# Reading a nanobody interface on a DeoR family regulator

The target is a DeoR family transcriptional regulator from Bacillaceae, possibly just one domain of it: KLMRIQEMEEYILKHGATSPDELCEVFNVSKNTVRRDINKLAEKGVIKKVYGGVTSAEKSVLVPFENRTIQHQ

The starting binder is a 115-residue nanobody (VHH): QVQLQESGGGLVQAGGSLRLSCAVSGILVRDYIMYWYRQAPGKQRELVAIIFVSGHLHYADSAKGRFTISRDNTKNTVYLQMDNLKPEDTAVYYCNAFRDTDDYWGQGTQVTVSS

Computed backbone of the complex, before any changes:
């Protein structure tokens, strides 16, 4: 079955900059669980840790977050 | 070619119910994360509900307890059941399919809730 970590990666790709609190809410998991998942994703190079949150790595998403929010209707 | 077609919108009195459908062709809904978004005039588009490939669900606070997202893989269709509707729910509702770099949107269906 598709793992939570894979779905979290897809969520971050779609929404761009995302806080740990938002991830806890969306996936209904603890902050410790989100921290571990974020560390695994960052280790694989698919996301970056930034001040206060995470965002997708450039090689994973070529469409800017701003453009996806405004232009994809 | 990929198409997402929303239907089921309309005018309803406060307290009423509507069921939105998103009929999908060109992709399989079971392989995509499916979203409902909405946008009211003069406001930014906001998330309403998510059904993940795994079947995990998430709802925005404004939708919890009143709205239900579901998926019928046989009909390749996603639904949004909206109960106890409020005037604040008035918006165009959009279906969205997302996976990796694929980001497909429908054209939306209008929901209008009168007081």
């Amino acid at each position: 079955k598709l793992m939570r970590i894979q779905e979290m990666e897809e969520y971050i790709l779609k929404h761009g900059a995302t806080s740990p609190d938002e991830l806890c809410e969306v996936f209904n998991v603890s902050k410790n669980t989100v921290r571990r998942d974020i560390n695994k994703l960052a280790e694989k190079g698919v996301i970056k840790k930034v001040y206060g949150g995470v965002t997708s790595a450039e090689k994973s998403v070529l469409v800017p977050f701003e453009n996806r929010t405004i232009q994809h209707q | 070619q990929v198409q997402l077609q929303e239907s089921g919108g309309g005018l309803v009195q406060a307290g009423g119910s509507l069921r939105l459908s998103c009929a999908v062709s060109g992709i399989l809904v079971r392989d995509y994360i499916m979203y409902w978004y909405r946008q009211a005039p003069g406001k930014q588009r906001e998330l309403v509900a998510i059904i993940f490939v795994s079947g995990h669900l998430h709802y925005a606070d404004s939708a919890k307890g009143r709205f239900t997202i579901s998926r019928d893989n046989t009909k390749n269709t996603v639904y949004l059941q909206m109960d106890n509707l409020k005037p604040e729910d008035t918006a165009v509702y959009y279906c969205n399919a997302f996976r990796d770099t694929d980001d497909y949107w429908g054209q939306g269906t209008q929901v209008t809730v009168s007081s």

Numbering runs sequentially along each chain, rather than by an antibody scheme. All structures and binding outcomes here are predictions drawn from a modeled interface, not measurements.

The site is largely helical. The binder's CDR2 faces target E7, Y11 and E25 to F27, while CDR1 and CDR3 meet target E10 and L13 to H15. Each variant is built from, and compared with, the parent sequence, meaning the best design so far.

## Variant 1

Would S54V+N96Y tighten or loosen the predicted grip on the target? Loosen it greatly, so the parent stays. In the parent, binder S54 in CDR2 hydrogen-bonds to target E7, and binder N96 in CDR3 to target K14. Valine has no hydroxyl and tyrosine is much bulkier than asparagine, so both bonds may suffer. No reliable complex emerges to confirm this.

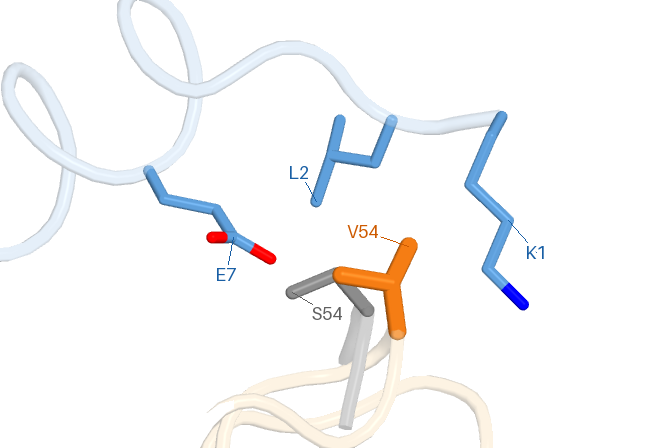
S54V near target E7, overlaid on the parent's pose, with the old side chain gray, the new one orange and target residues blue. In every panel, a dashed line is a polar contact in that particular model; the text follows the consensus of the predictions, so the two can differ.

## Variant 2

Does F52L+V53L gain or lose predicted affinity? It loses a great deal and is dropped. Binder F52 lies against target E7, V26 and F27, whereas V53 only grazes target E7. The variant's placement is uncertain, but leucine may fill that partly hydrophobic surface less well than a broad ring.

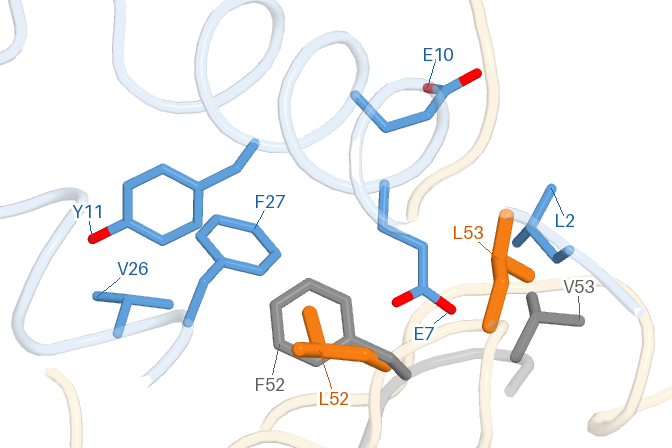
F52L+V53L overlaid on the parent's pose, near target E7, Y11, V26 and F27.

## Variant 3

Is S54F+H56R+D100K+T101S predicted to be a poorer binder than the parent? Yes, plainly poorer, and it is set aside. Binder F54 reaches target M3 and keeps its backbone bond to target E7, but loses the serine's side-chain bond. R56 gains a salt bridge to target E7 and still touches F27, but gives up the histidine's bond to the target V26 backbone. K100 removes a like-charge pairing with target E10, and position 101 makes no lasting contact. The lost hydrogen bonds may outweigh the more attractive charges.

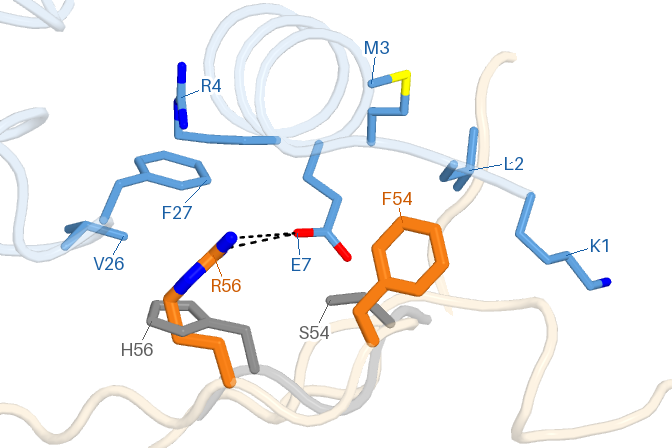
H56R and S54F with target M3, E7, V26 and F27.

## Variant 4

Is Y35A+H56K worth synthesizing for tighter binding? No, it is predicted to bind far worse. Binder Y35 in CDR1 rests against target K14 and H15, and alanine removes its ring. Flexible lysine may also miss the bond from H56 to the target V26 backbone. Without a dependable pose, these remain inferences, and the parent stands.

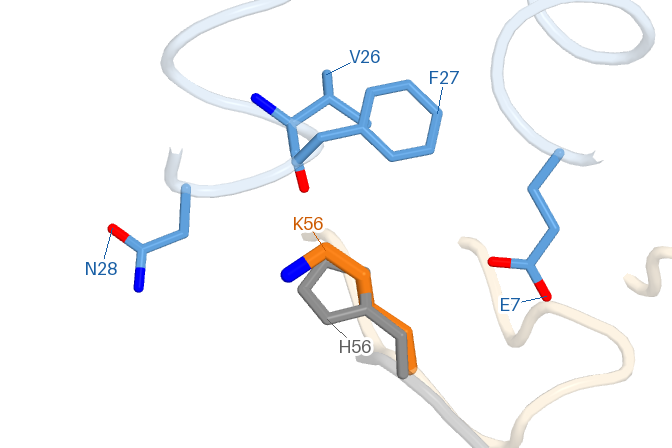
H56K beside target E7, V26, F27 and N28.

## Variant 5

Would V53F+F98S+D100S tighten or loosen the modeled grip? Tighten it, and this becomes the parent sequence. Where valine only brushed target E7, binder F53 lies along target Q6, E7 and E10 and bonds to E7 through its backbone. Binder F52 now also reaches target Y11. S98 gives up target L13 but hydrogen-bonds to K14, while S100 keeps the backbone bond to target E10 without a repelling charge. Any of these could contribute.

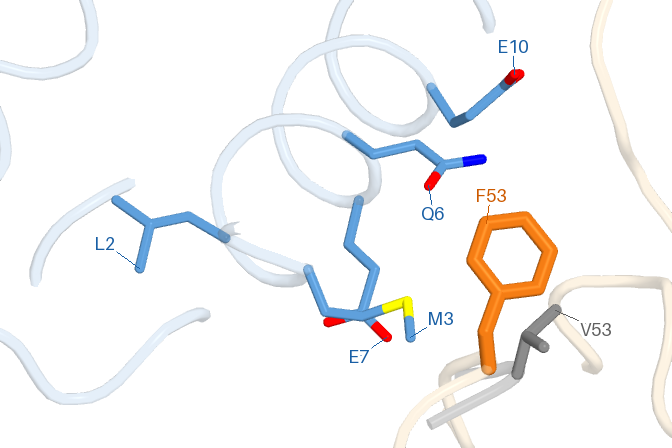
V53F beside target Q6, E7 and E10.

## Variant 6

Does Y35V+I50A+F52V+S98F gain or lose computed affinity? It loses heavily and is discarded. Binder Y35, I50 and F52 together cover target Y11, K14, H15, V26 and F27, and all become smaller. S98F also removes a hydroxyl that bonds to target K14. No trustworthy complex forms, plausibly because so much packing surface is gone.

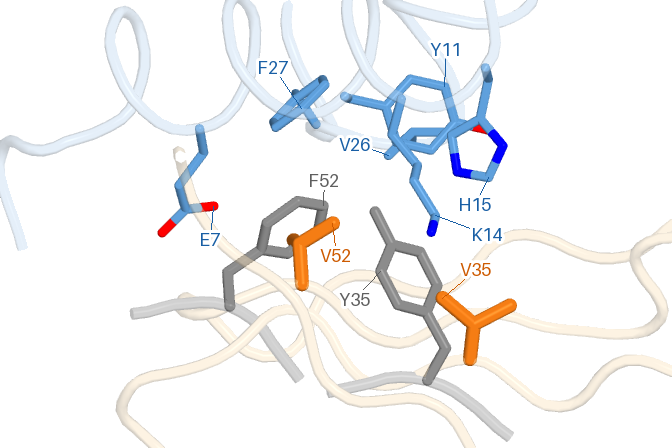
F52V and Y35V with target Y11, K14, H15, V26 and F27.

## Variant 7

Is F53Y+S98I+R99Q+D103E a poorer binder in the model? Yes, far poorer, so the parent remains. Binder S98 hydrogen-bonds to target K14, and D103 forms a salt bridge with it. Isoleucine cannot supply that side-chain bond, and glutamate's extra length may misplace the charge. F53Y adds a hydroxyl to a packed ring, while R99 only skims target E10. The uncertain pose leaves the cause open.

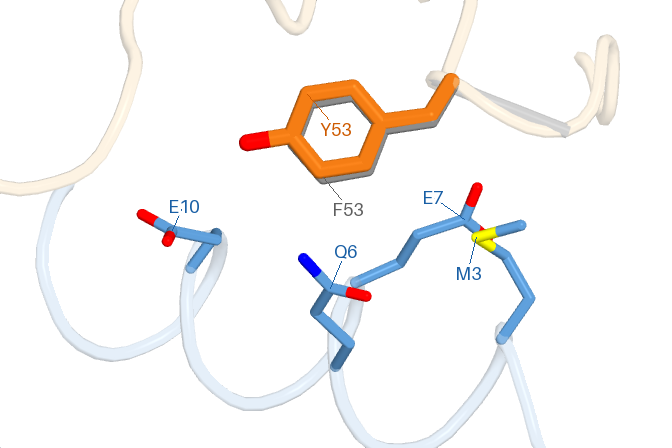
F53Y overlaid on the parent's pose, near target Q6, E7 and E10.

## Variant 8

Is F52H+F53R worth making for a tighter hold? No, predicted binding is much weaker, and it is left behind. Arginine might seem suited to target E7 and E10, but both substitutions put polar groups where the binder's phenylalanines provide packing. Histidine may particularly ill suit target V26 and F27, though the model settles on no clear arrangement.

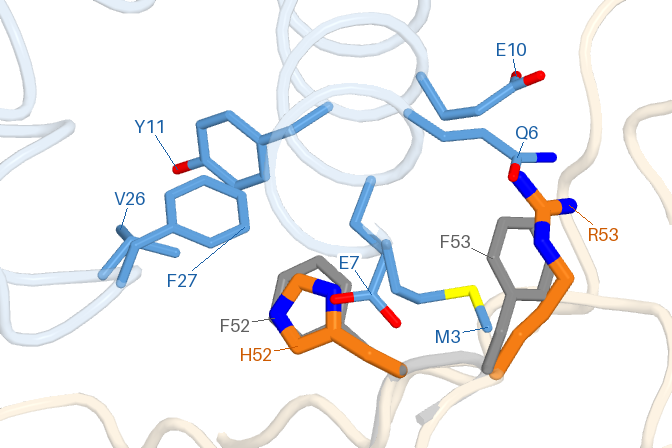
F52H+F53R overlaid on the parent's pose, near target E7, E10, V26 and F27.

## Variant 9

Would Y35H+I50S+F53L+S100I tighten or loosen the predicted grip? Loosen it sharply, and the parent is kept. Binder Y35 meets target K14 and H15, I50 meets target Y11, and F53 spans target Q6, E7 and E10. Shrinking them all probably thins the interface. S100I adds branching beside the backbone bond to target E10. The new contacts cannot be reliably modeled.

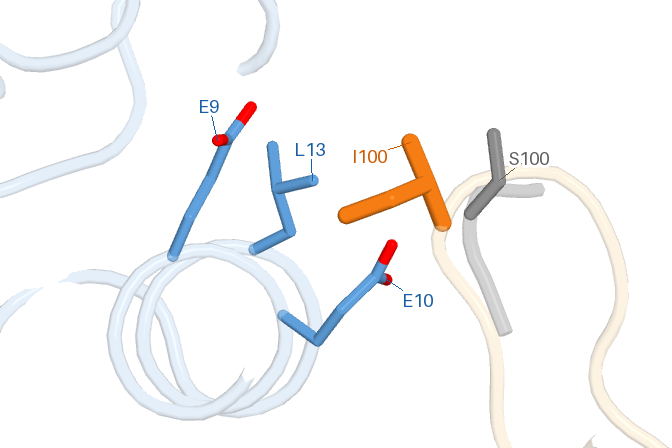
S100I overlaid on the parent's pose, near target E9, E10 and L13.

## Variant 10

Does Y35W+F52L+F53Y+S100G gain or lose modeled affinity? It loses much, yields no convincing pose and is dropped. Tryptophan may crowd target K14 and H15, while leucine removes the ring against target V26 and F27. Glycine may loosen CDR3 near target E10. F52L and F53Y have each appeared in a weak variant already, but neither has been tried alone.

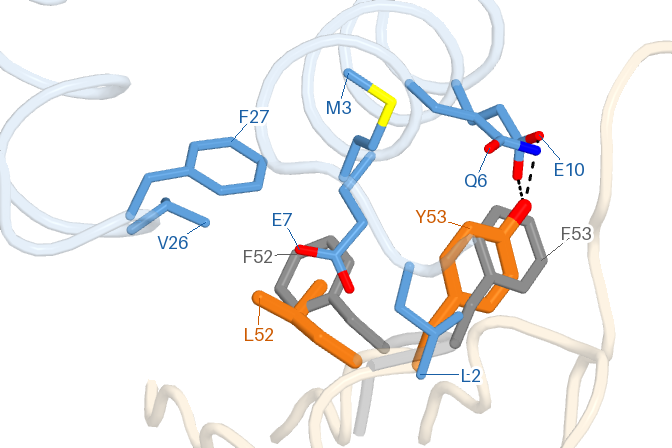
F53Y and F52L with target Q6, E7, E10, V26 and F27.

## Variant 11

Is S98F+D102N predicted to be a poorer binder? No, it is a better one, and it becomes the parent sequence. Binder F98 trades the serine's hydrogen bond for packing against target L13 as well as K14, whose long carbon chain suits a ring. Binder S100 gains a side-chain bond to target E10. Position 102 has no lasting contact before or after, but removing its charge could matter near an acidic surface, so the credit cannot be divided.

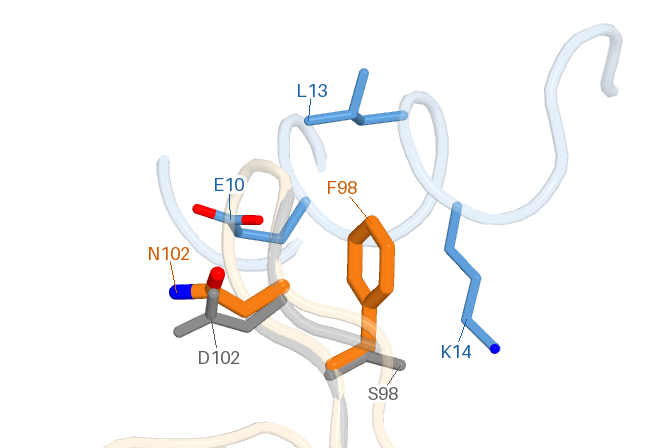
S98F+D102N with target E10, L13 and K14.

## Variant 12

Is I50Y+S54H+H58R+F98Y worth synthesizing for higher affinity? No, it is expected to bind far worse, and the parent holds. Every side chain grows at an occupied spot: binder I50 against target Y11, S54 against target M3 and E7, H58 against target E25 and V26, and F98 against target L13 and K14. Crowding is plausible, but there is no credible pose to check.

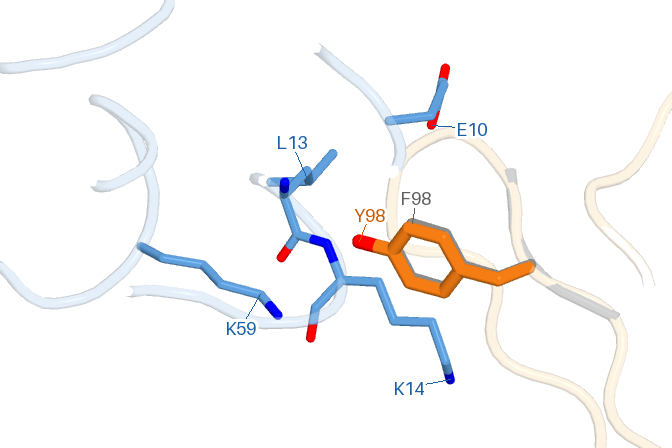
F98Y overlaid on the parent's pose, near target L13 and K14.

## Variant 13

Would H56I+H58W tighten or loosen the computed grip? Loosen it greatly, so neither is kept. Binder I56 loses both the bond to the target V26 backbone and the contact with target F27, and merely grazes target E7. W58 still meets target V26 but no longer E25. This edge seems to need the histidines' shape and polarity more than added hydrophobicity.

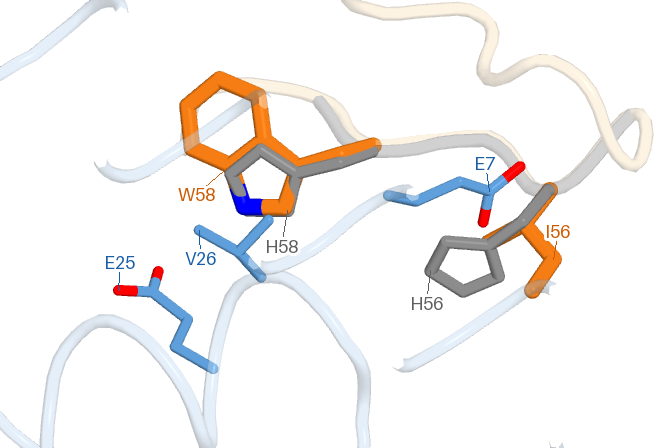
H58W and H56I near target E7, E25 and V26, with the parent overlaid on the variant's pose.

## Variant 14

Does I50L+S100F+T101D gain or lose predicted affinity? Neither; it is about the same, and the parent stays. Binder L50 has only a faint contact with target Y11. F100 loses the side-chain bond to target E10 but keeps the backbone one, and D101 puts a negative charge near target E58. Binder R99 now leans against target E10, perhaps offsetting these costs.

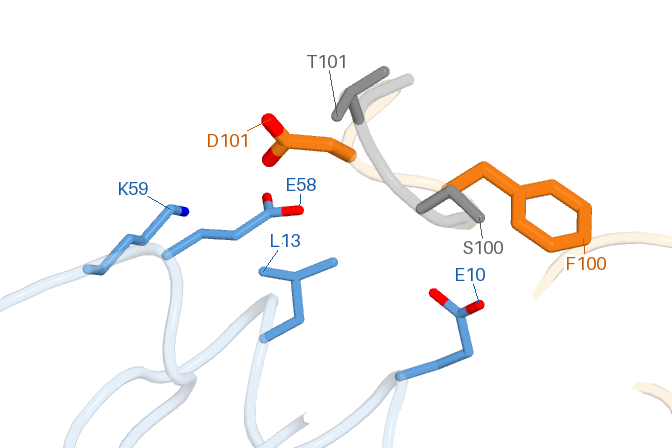
T101D and S100F with target E10, L13 and E58.

## Variant 15

Is Y35Q+S54F+F98H a poorer binder by prediction? Yes, much poorer, and it is discarded. Binder Y35 and F98 both lie against target K14, and their replacements offer less hydrophobic surface. S54F again removes the hydroxyl that bonds to target E7. These are likely costs, although the variant cannot be placed with confidence.

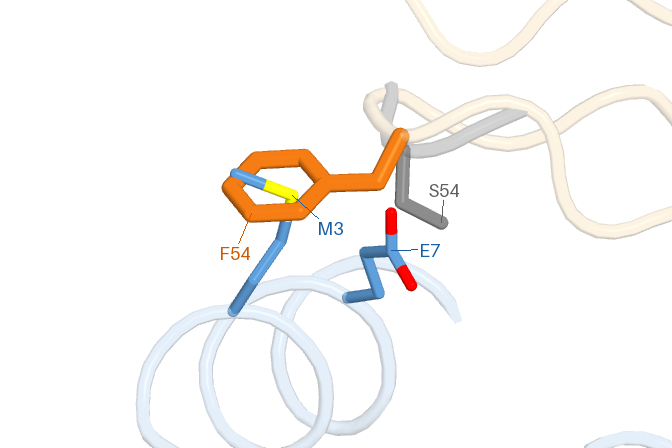
S54F overlaid on the parent's pose, near target M3 and E7.

## Variant 16

Is I33R+N96E+R99S worth making for tighter binding? No, predicted binding falls steeply, and the parent remains. The charges look complementary, since binder I33 in CDR1 touches target E10 and N96 bonds to target K14. Longer, charged side chains may simply not fit there. R99 only brushes target Q6 and E10, and no reliable pose is available to explain the loss.

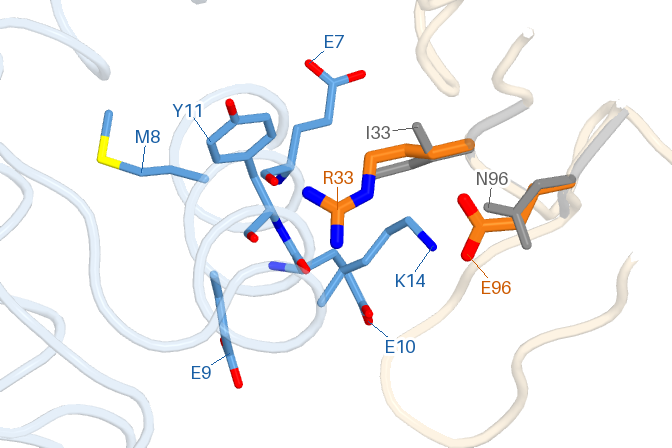
I33R and N96E overlaid on the parent's pose, near target E10 and K14.

## Variant 17

Would I33T+F53I+S100D tighten or loosen the modeled grip? Neither, likely, so the parent is unchanged. Binder T33 swaps packing for a hydrogen bond to target E10, which F98 now also touches. Against that, I53 only skims target E7, F52 loses target Y11, and D100 keeps just its backbone bond to target E10. Gains and losses appear to cancel.

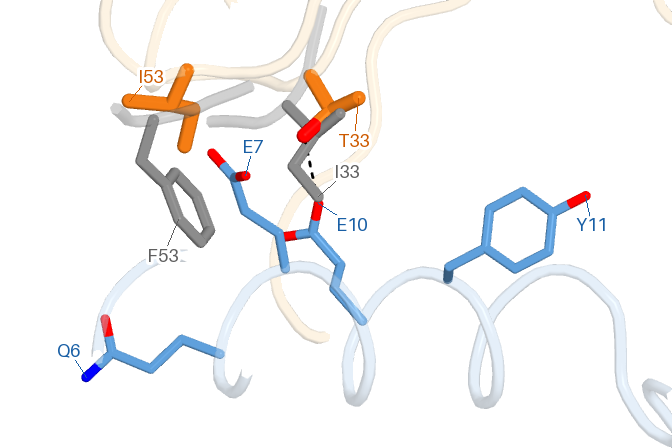
F53I and I33T with target Q6, E7, E10 and Y11.

## Variant 18

Does F98Y+T101D gain or lose computed affinity? Neither; affinity is roughly conserved, and the parent is retained. Binder Y98 covers target L13 and K14 as phenylalanine does, while D101 sits near the like-charged target E58 without an evident penalty. This suggests that F98Y alone does not explain variant 12.

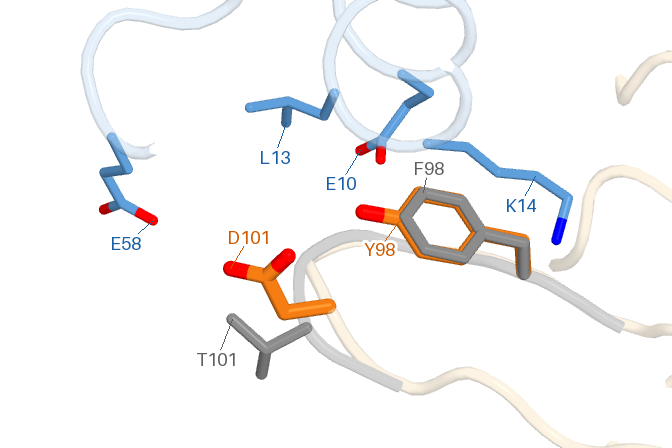
F98Y+T101D with target L13, K14 and E58.

## Variant 19

Is F53I+L57I+S100D+T101Y predicted to be a poorer binder? No, it is better, and it becomes the parent sequence. Binder Y101 rests against target L13, where threonine made no lasting contact. I53 loses the ring's packing but keeps the backbone bond to target E7, and F52 loses target Y11. D100 keeps only its backbone bond to target E10 and brings like charges together. Position 57 stays off the interface. Because variant 17 shares F53I and S100D without a gain, Y101 is a plausible contributor, though it is not isolated.

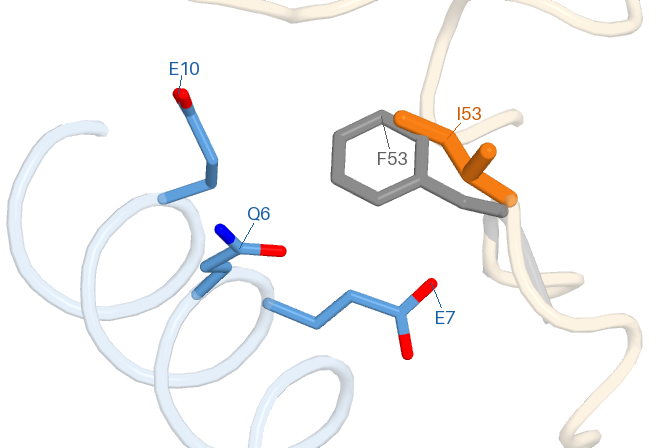
F53I beside target Q6, E7 and E10.

## What this target wants from a binder

The best design overall is variant 19: QVQLQESGGGLVQAGGSLRLSCAVSGILVRDYIMYWYRQAPGKQRELVAIIFISGHIHYADSAKGRFTISRDNTKNTVYLQMDNLKPEDTAVYYCNAFRDYNDYWGQGTQVTVSS

It differs from the start by V53I+L57I+T101Y+D102N, with F98 and D100 restored along the way. It is predicted to bind far better than the start, through a confidently modeled interface.

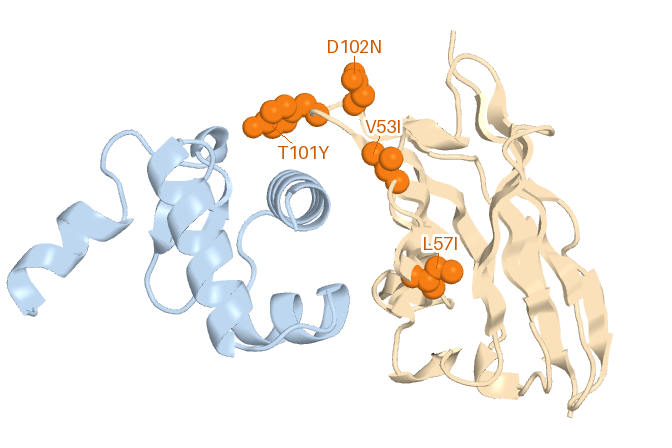
The final complex, with the target pale blue, the binder pale orange and side chains that differ from the start as orange spheres.

Since substitutions always come in groups, the lessons rest on patterns. The predictions favor aromatic rings at binder Y35, against target K14 and H15, and at F52, against target V26 and F27. Every variant altering either is predicted to bind far worse. They also favor phenylalanine or tyrosine at binder 98 over target L13 and K14, possibly helped by Y101, and a medium aliphatic side chain at binder 50 against target Y11.

The favored polar contacts are binder S54 to target E7, H56 to the target V26 backbone, and N96 and D103 to target K14. Binder H58 lies against target E25 and V26, and framework Y37, never varied, bonds to target H15. Binder positions 53 and 100 accept several side chains, probably because their bonds to target E7 and E10 can come from the backbone.

The predictions argue against stripping the rings at binder 35 and 52, enlarging S54 or N96, replacing the CDR2 histidines, or adding a charge merely because an opposite one lies nearby.